# A nanobody against ribosomal protein bL21

An arginine lies at the heart of this site on bL21, a protein of the large bacterial ribosomal subunit. It projects from a strand, with a leucine and a glutamate nearby, and offers both a long aliphatic stem and a charged tip.

Target sequence: MYAIIETGGKQYRVSPGDVVEVEKLPQEEGAPVTFDRVLLVADGEKVQVGNPFLPGVTVKGTLLGQIKGKKIIVFKYRAKTNYRRKKGHRQRLSRVRIESIEG

Starting nanobody: QVKLEESGGGLVQAGGSLRLSCAASGSTDSIILNGWFRQAPGKEREFVADILRKNGKTYYADSVKGRFTIYRDNYKNTVYLQMNSLKPEDTAVYYCNAIGSPNFDQYWGQGTQVTVSS

Co-folded model of the target and the binder:
């Protein structure tokens, strides 16, 4: 059994017991997390597809920690010169234990 | 690293009770979350309960809520699952689980069989 959830503009395939890295969530470490934007639930051969989300379906978990992802380089172009500026950026992520798919 | 060992499984009549134990050894101070999962024959492993080390907050699957209680003895580095009002559908291999900091490594026990007869 798994679900496809949407959070932070990205989609994730999750099953109970997974530890996933998602776009930063506002909760404190140890707080409950509920994902209510569930696009799909698959249970063996049975698949429920949302339009765009399944009403009454949630995915619950526990926030384990806030982490920084890999450093990525973002180019910025300045219009007044041909100067190209490199800027380092670290994606802010949350690590979540997926506990249940409910609904 | 962390090693987990379950015990306390067995055969019990419907309506009965069992207590599972999960003893942790090794780098146990790194554990931030303890949990129980179960797997019945021909089914996927499913979440049962977990408990946070930091504040003792618990979460339960809806199917066991009100019947099962997870708790931890910090002194013994042991996590328990008290299972009351057992049903045949609770029959499964029960696995102890732990998550350690700072890398969020997952650790699993070998499992203990629980069989609930009608």
């Amino acid at each position: 059994m798994y679900a496809i959830i949407e959070t932070g503009g990205k989609q994730y395939r999750v099953s109970p017991g997974d530890v996933v890295e998602v776009e930063k969530l506002p909760q404190e470490e140890g707080a409950p997390v509920t994902f209510d934007r569930v696009l799909l639930v698959a249970d063996g051969e049975k698949v429920q597809v949302g339009n765009p989300f399944l009403p009454g379906v949630t995915v619950k978990g526990t926030l384990l920690g806030q982490i920084k992802g890999k450093k990525i380089i973002v180019f910025k172009y300045r219009a007044k010169t041909n100067y190209r500026r490199k800027k380092g950026h670290r994606q802010r992520l949350s690590r979540v234990r997926i506990e249940s798919i409910e609904g | 690293q962390v090693k987990l060992e379950e015990s306390g499984g067995g055969l019990v009549q419907a309506g009965g009770s069992l207590r599972l134990s999960c003893a942790a050894s090794g780098s146990t101070d790194s554990i931030i979350l303890n949990g129980w999962f179960r797997q019945a024959p021909g089914k996927e492993r499913e979440f049962v309960a977990d408990i946070l080390r930091k504040n003792g907050k618990t979460y339960y699957a809806d199917s066991v809520k009100g019947r099962f209680t997870i708790y931890r003895d910090n002194y013994k580095n042991t996590v328990y699952l008290q299972m009351n009002s057992l049903k045949p559908e609770d029959t499964a291999v029960y696995y102890c689980n732990a998550i350690g900091s700072p890398n969020f490594d997952q650790y699993w026990g070998q499992g203990t069989q629980v069989t609930v007869s009608s």

All structures and changes in binding described here come from computation, not experiment. Numbering is sequential along each chain rather than following an antibody scheme, and mutations always refer to the binder.

Initially, binder L33 and F37 lie against that arginine, target R97, and binder N97 hydrogen-bonds to it. Binder I32, I99 and F104 gather around target L64, while CDR2 faces target G30, T62 and E99.

## The CDR2 and CDR3 sides of the interface

The first candidate, Y59Q/D105P, is predicted to be beneficial. In CDR2, the tyrosine rests against target E99, whereas the glutamine hydrogen-bonds to target T62. CDR3 position 105 has no stable contact as either residue, though proline may stiffen the loop. Their contributions cannot be separated, and both enter the running best.

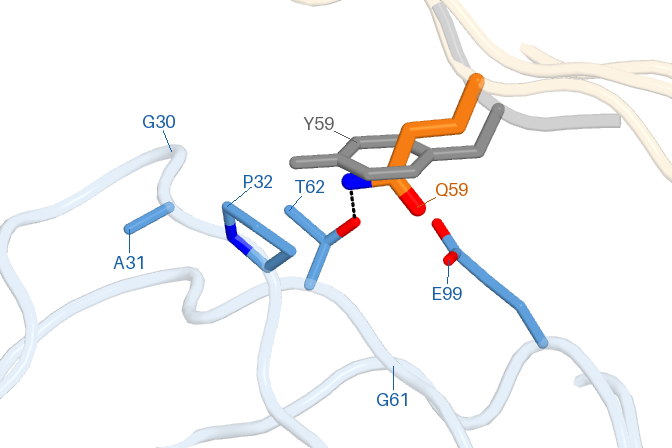
Y59Q near target T62 and E99, with the old side chain gray, the new one orange and target residues blue. Each close-up shows one of several predicted models, with close polar atoms joined by dashes; a bond that most other predictions lack is treated as absent in the text.

With F104M in CDR3, the nanobody is predicted to bind more weakly. The phenylalanine covers target L64, G65, I67 and R95; methionine keeps L64 and R95 but exchanges the others for V19. Binder I99 also leaves target L64, and binder N103 loses its backbone hydrogen bond to target R95. These losses may outweigh a new salt bridge from binder K54 to target E29. Phenylalanine stays.

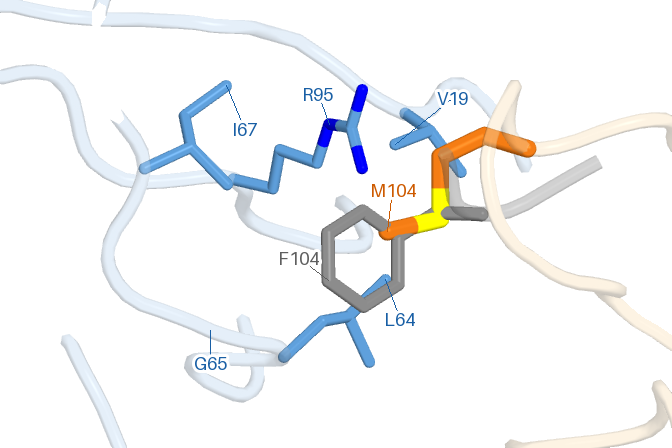
F104M among target V19, L64, G65, I67 and R95.

K57R, in CDR2, is predicted to tighten binding and is carried forward. Lysine only grazes target G30 and P32. Arginine lies against P32 and hydrogen-bonds to target T62 and the G30 backbone, plausibly because its broad guanidinium group can bridge separate acceptors.

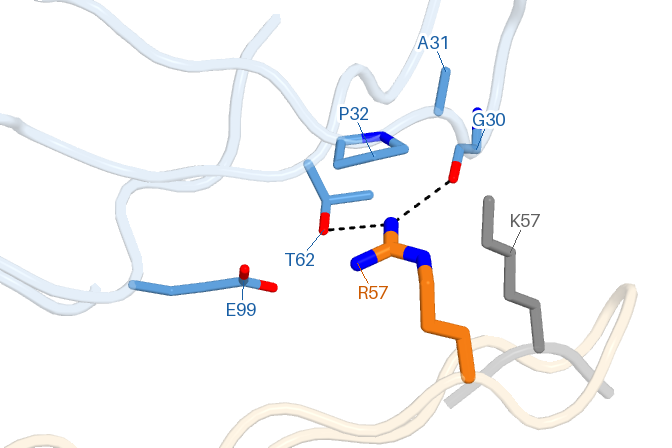
K57R beside target G30, P32 and T62.

The pair L52N/N103Y is predicted to be strongly deleterious and is dropped. In CDR2, asparagine loses the leucine's contact with target G30, while CDR3 position 103 keeps its backbone bond to target R95. Despite gains elsewhere, binder I32, L33 and F47 leave target L64, R97 and P16, respectively. Lost nonpolar packing may be responsible, but neither mutation is isolated.

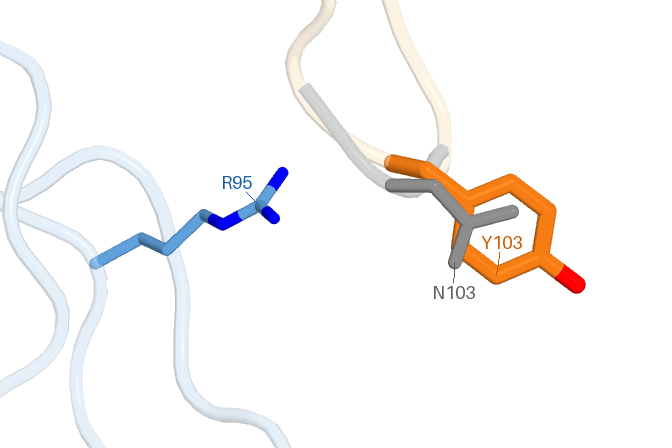
N103Y next to target R95.

R53V gives a predicted gain in binding and joins the running best. Neither side chain holds a contact from this CDR2 position, so the effect is presumably indirect. Binder Q106 gains a hydrogen bond to target R97 and binder D62 meets target E102, while binder I32, F47 and F104 give up some packing.

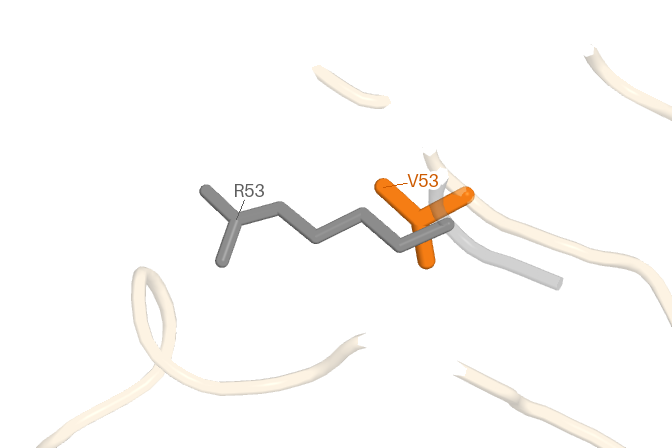
R53V, with no target residue near enough to draw.

## CDR3 over target L64 and R97

I99Q/F104Q is predicted to bind far more weakly. Binder I99 normally lies on target L64 and R97, and binder F104 on target L64, G65 and R95. With polar amides replacing both hydrophobic groups, no reliable binding mode emerges, and the pair is discarded.

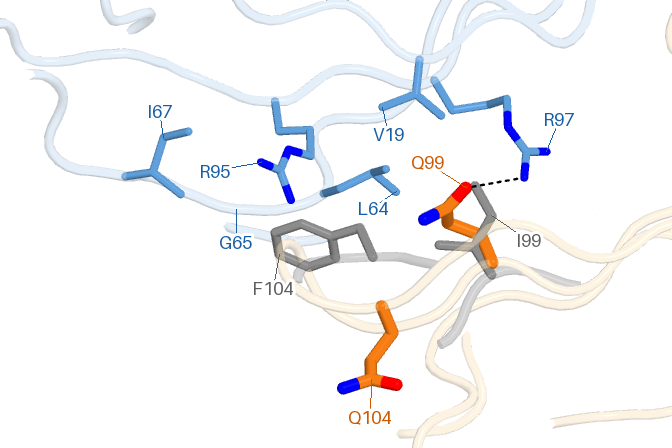
I99Q/F104Q with target L64, G65, R95 and R97.

I99Q alone is also predicted to be strongly deleterious, again leaving the placement uncertain. It therefore suffices for a large loss without F104Q. Glutamine probably suits the nonpolar surface of target L64 and the R97 stem poorly, so isoleucine remains.

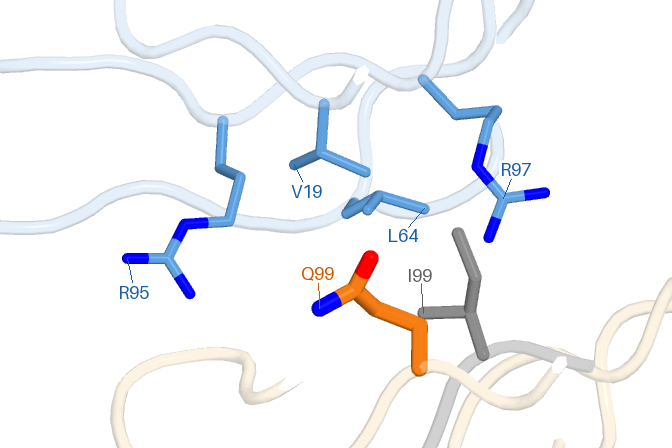
I99Q near target V19, L64 and R97.

## Contacts around target G30, T62 and E99

For R57T/Q106E, the prediction is much weaker binding, with no dependable model of the complex. Threonine is too short to reproduce the arginine's reach to target G30, P32 and T62. In CDR3, Q106 hydrogen-bonds to target R97 and the G17 backbone; glutamate might complement the arginine but cannot donate to a backbone carbonyl. Either change could be responsible, and neither is kept.

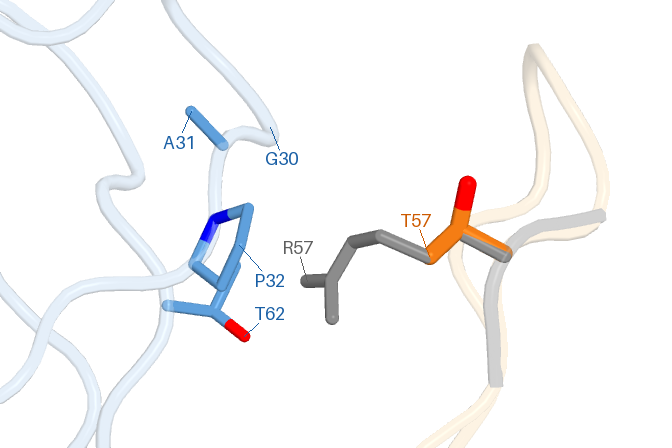
R57T, overlaid on the earlier design's pose, with target G30, P32 and T62.

L52Q is predicted to be deleterious. Glutamine preserves the leucine's contact with target G30 and adds a hydrogen bond to its backbone, but binder R57 loses its bond to target T62 and binder D62 leaves target E102. The new bond apparently fails to repay those losses, and leucine is retained.

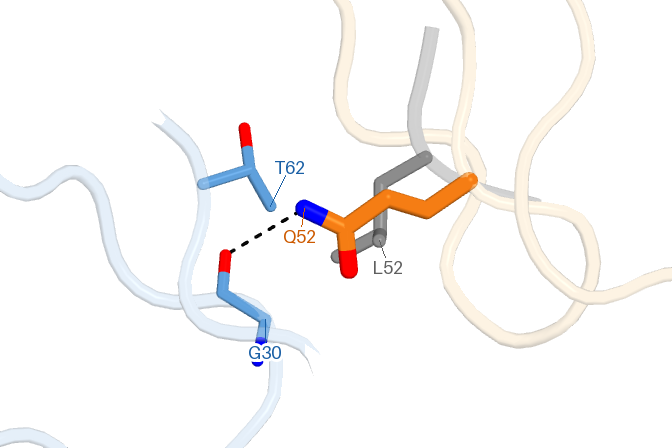
L52Q beside target G30 and T62.

L52R/I99K is predicted to weaken binding severely and is set aside without a credible pose. Positive charges replace the hydrocarbons that meet target G30, L64 and R97. Lysine near target R97 may be repelled, although its effect is not separated from that of L52R.

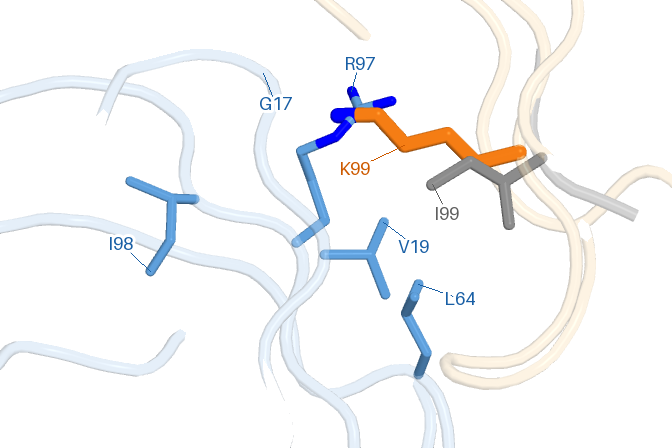
I99K, overlaid on the earlier design's pose, with target V19, L64 and R97.

D50I, in CDR2, brings a large predicted loss of binding. The aspartate lies against target E99, so removing its like charge might seem helpful, yet the isoleucine variant cannot be placed with confidence. The contacts do not explain this; aspartate may support the binder's local structure, and it stays.

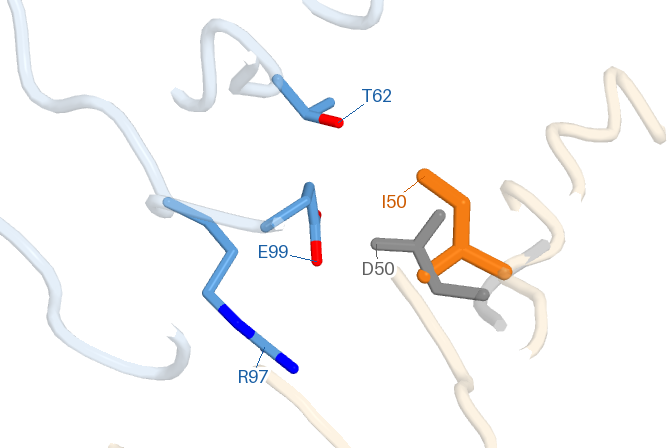
D50I near target T62, R97 and E99.

## The loops along target L64, R95 and G30

T28V/F104N is predicted to bind more tightly and becomes the running best. CDR1 position 28 has no lasting contact before or after. Asparagine at 104 gives up target G65, keeps L64 and R95, and adds a hydrogen bond to R95, whose tip suits an amide oxygen. In the framework, R45 gains a bond to the target P16 backbone and F47 meets target S100. The new bonds may help, but neither mutation can take sole credit.

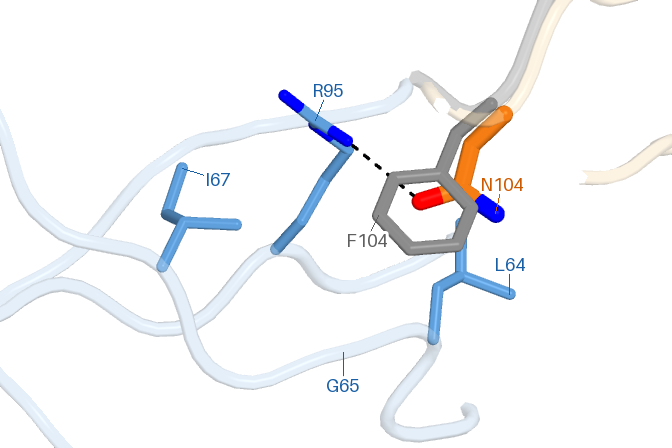
F104N with target L64, G65, I67 and R95.

D50Y/L52F is predicted to be highly deleterious and is not retained. Rings replace the smaller side chains facing target E99 and G30, and no convincing complex results. Given D50I, losing the aspartate could be explanation enough.

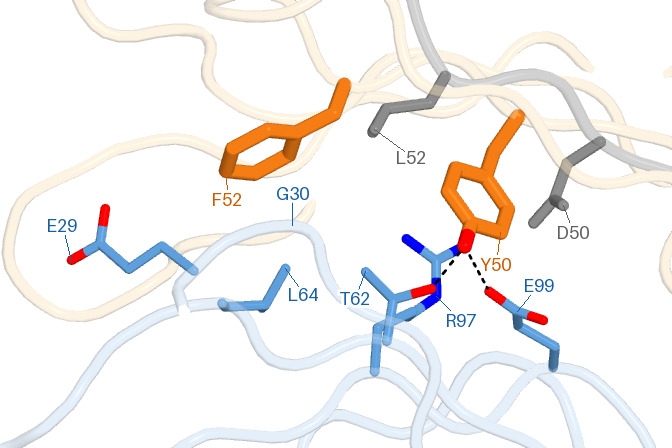
D50Y/L52F near target E29, G30, T62 and E99.

With R57S, predicted binding falls sharply. Serine keeps none of the arginine's contacts with target G30, P32 and T62, and the nanobody adopts a different pose. Together with the lysine and threonine variants, this suggests that both length and the guanidinium group matter. Arginine is kept.

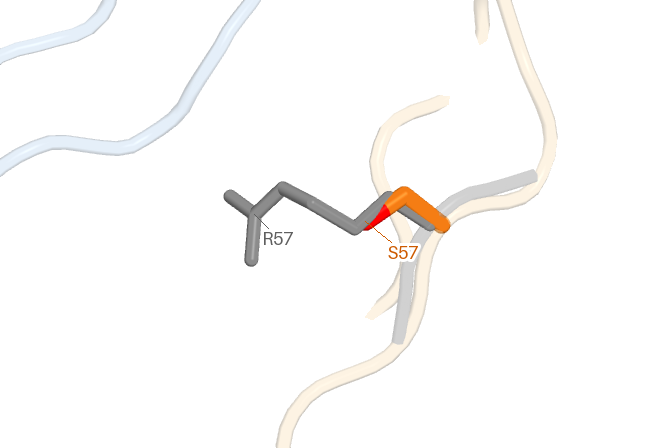
R57S, with the old binder overlaid on the new pose and no target residue near enough to draw.

I99M is predicted to bind much more weakly, so isoleucine stays. Methionine is hydrophobic too, yet it yields no trustworthy pose in place of the packing on target L64 and R97. Since the glutamine and lysine substitutes are likewise unbranched and flexible, isoleucine's compact, branched shape may be what counts.

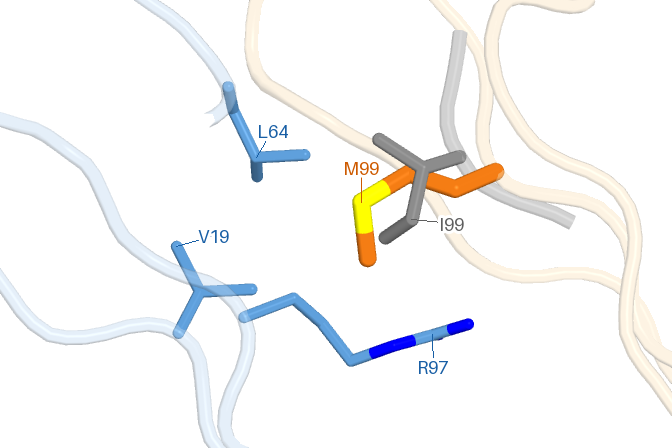
I99M near target V19, L64 and R97.

L52Y/N104Y is predicted to be neutral, leaving the running best unchanged. Y52 keeps target G30 and adds E29; Y104 still lies on target L64 and R95 but lacks the asparagine's hydrogen bond. Binder R45 and F47 lose their contacts with target P16 and S100. Gains and losses may cancel, but this pair of rings appears tolerated.

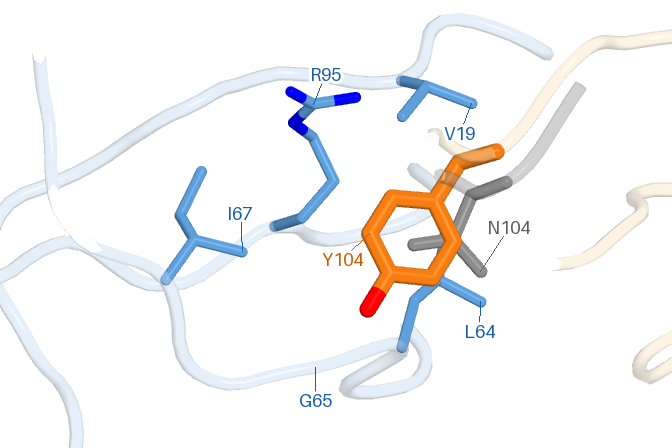
N104Y among target V19, L64, G65, I67 and R95.

## CDR1 over target T62 and R97

L33G is predicted to be strongly deleterious and is rejected. Leucine rests on target T62 and R97, which glycine cannot reach without a side chain. The pose shifts, separating binder F37, F47 and D50 from target P16, S100 and E99, respectively. The leucine probably helps seat the whole binding face.

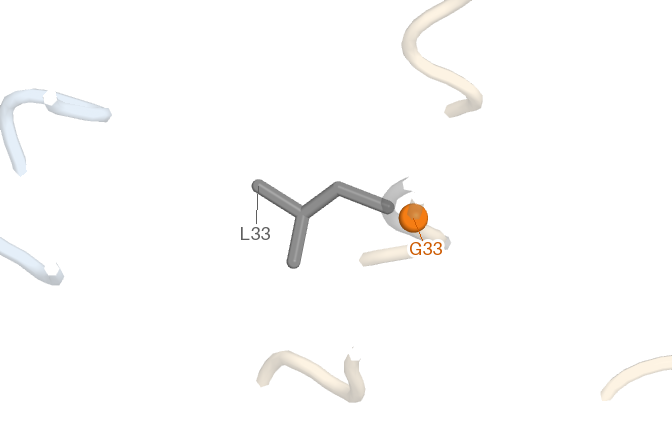
L33G, with the old binder overlaid on the new pose and no target residue near enough to draw.

## What the site asks of a binder

The best design overall carries T28V/R53V/K57R/Y59Q/F104N/D105P. It is predicted to bind far more tightly than the start, with a confidently modelled interface in which binder Q59 now rests on target E99.

Final nanobody: QVKLEESGGGLVQAGGSLRLSCAASGSVDSIILNGWFRQAPGKEREFVADILVKNGRTQYADSVKGRFTIYRDNYKNTVYLQMNSLKPEDTAVYYCNAIGSPNNPQYWGQGTQVTVSS

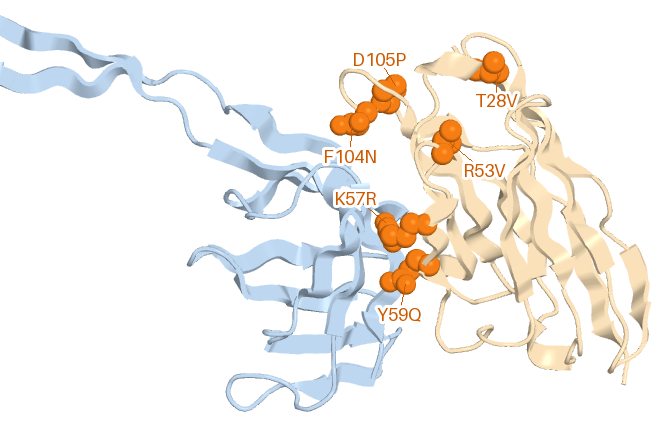
The final complex, with the target pale blue, the binder pale orange and side chains that differ from the start as orange spheres.

The predictions favor branched hydrophobic side chains over the centre of the site: binder L33 on target T62 and R97, and binder I99 on target L64 and R97. Binder F37 adds packing on that arginine, and binder N97 and Q106 hydrogen-bond to it, though none of these is tested alone. Toward target G30, P32 and T62, the preferred arrangement is arginine at binder position 57 with leucine at 52. Position 104, over target L64 and R95, is more permissive, accepting asparagine or an aromatic ring in the combinations examined.

The same predictions argue against shortening binder L33 or R57, putting a flexible or polar side chain in place of I99, or introducing methionine at 104 or an amide at 52. They also favor keeping binder D50 over a larger hydrophobic or aromatic residue, despite the like charge of target E99 beside it.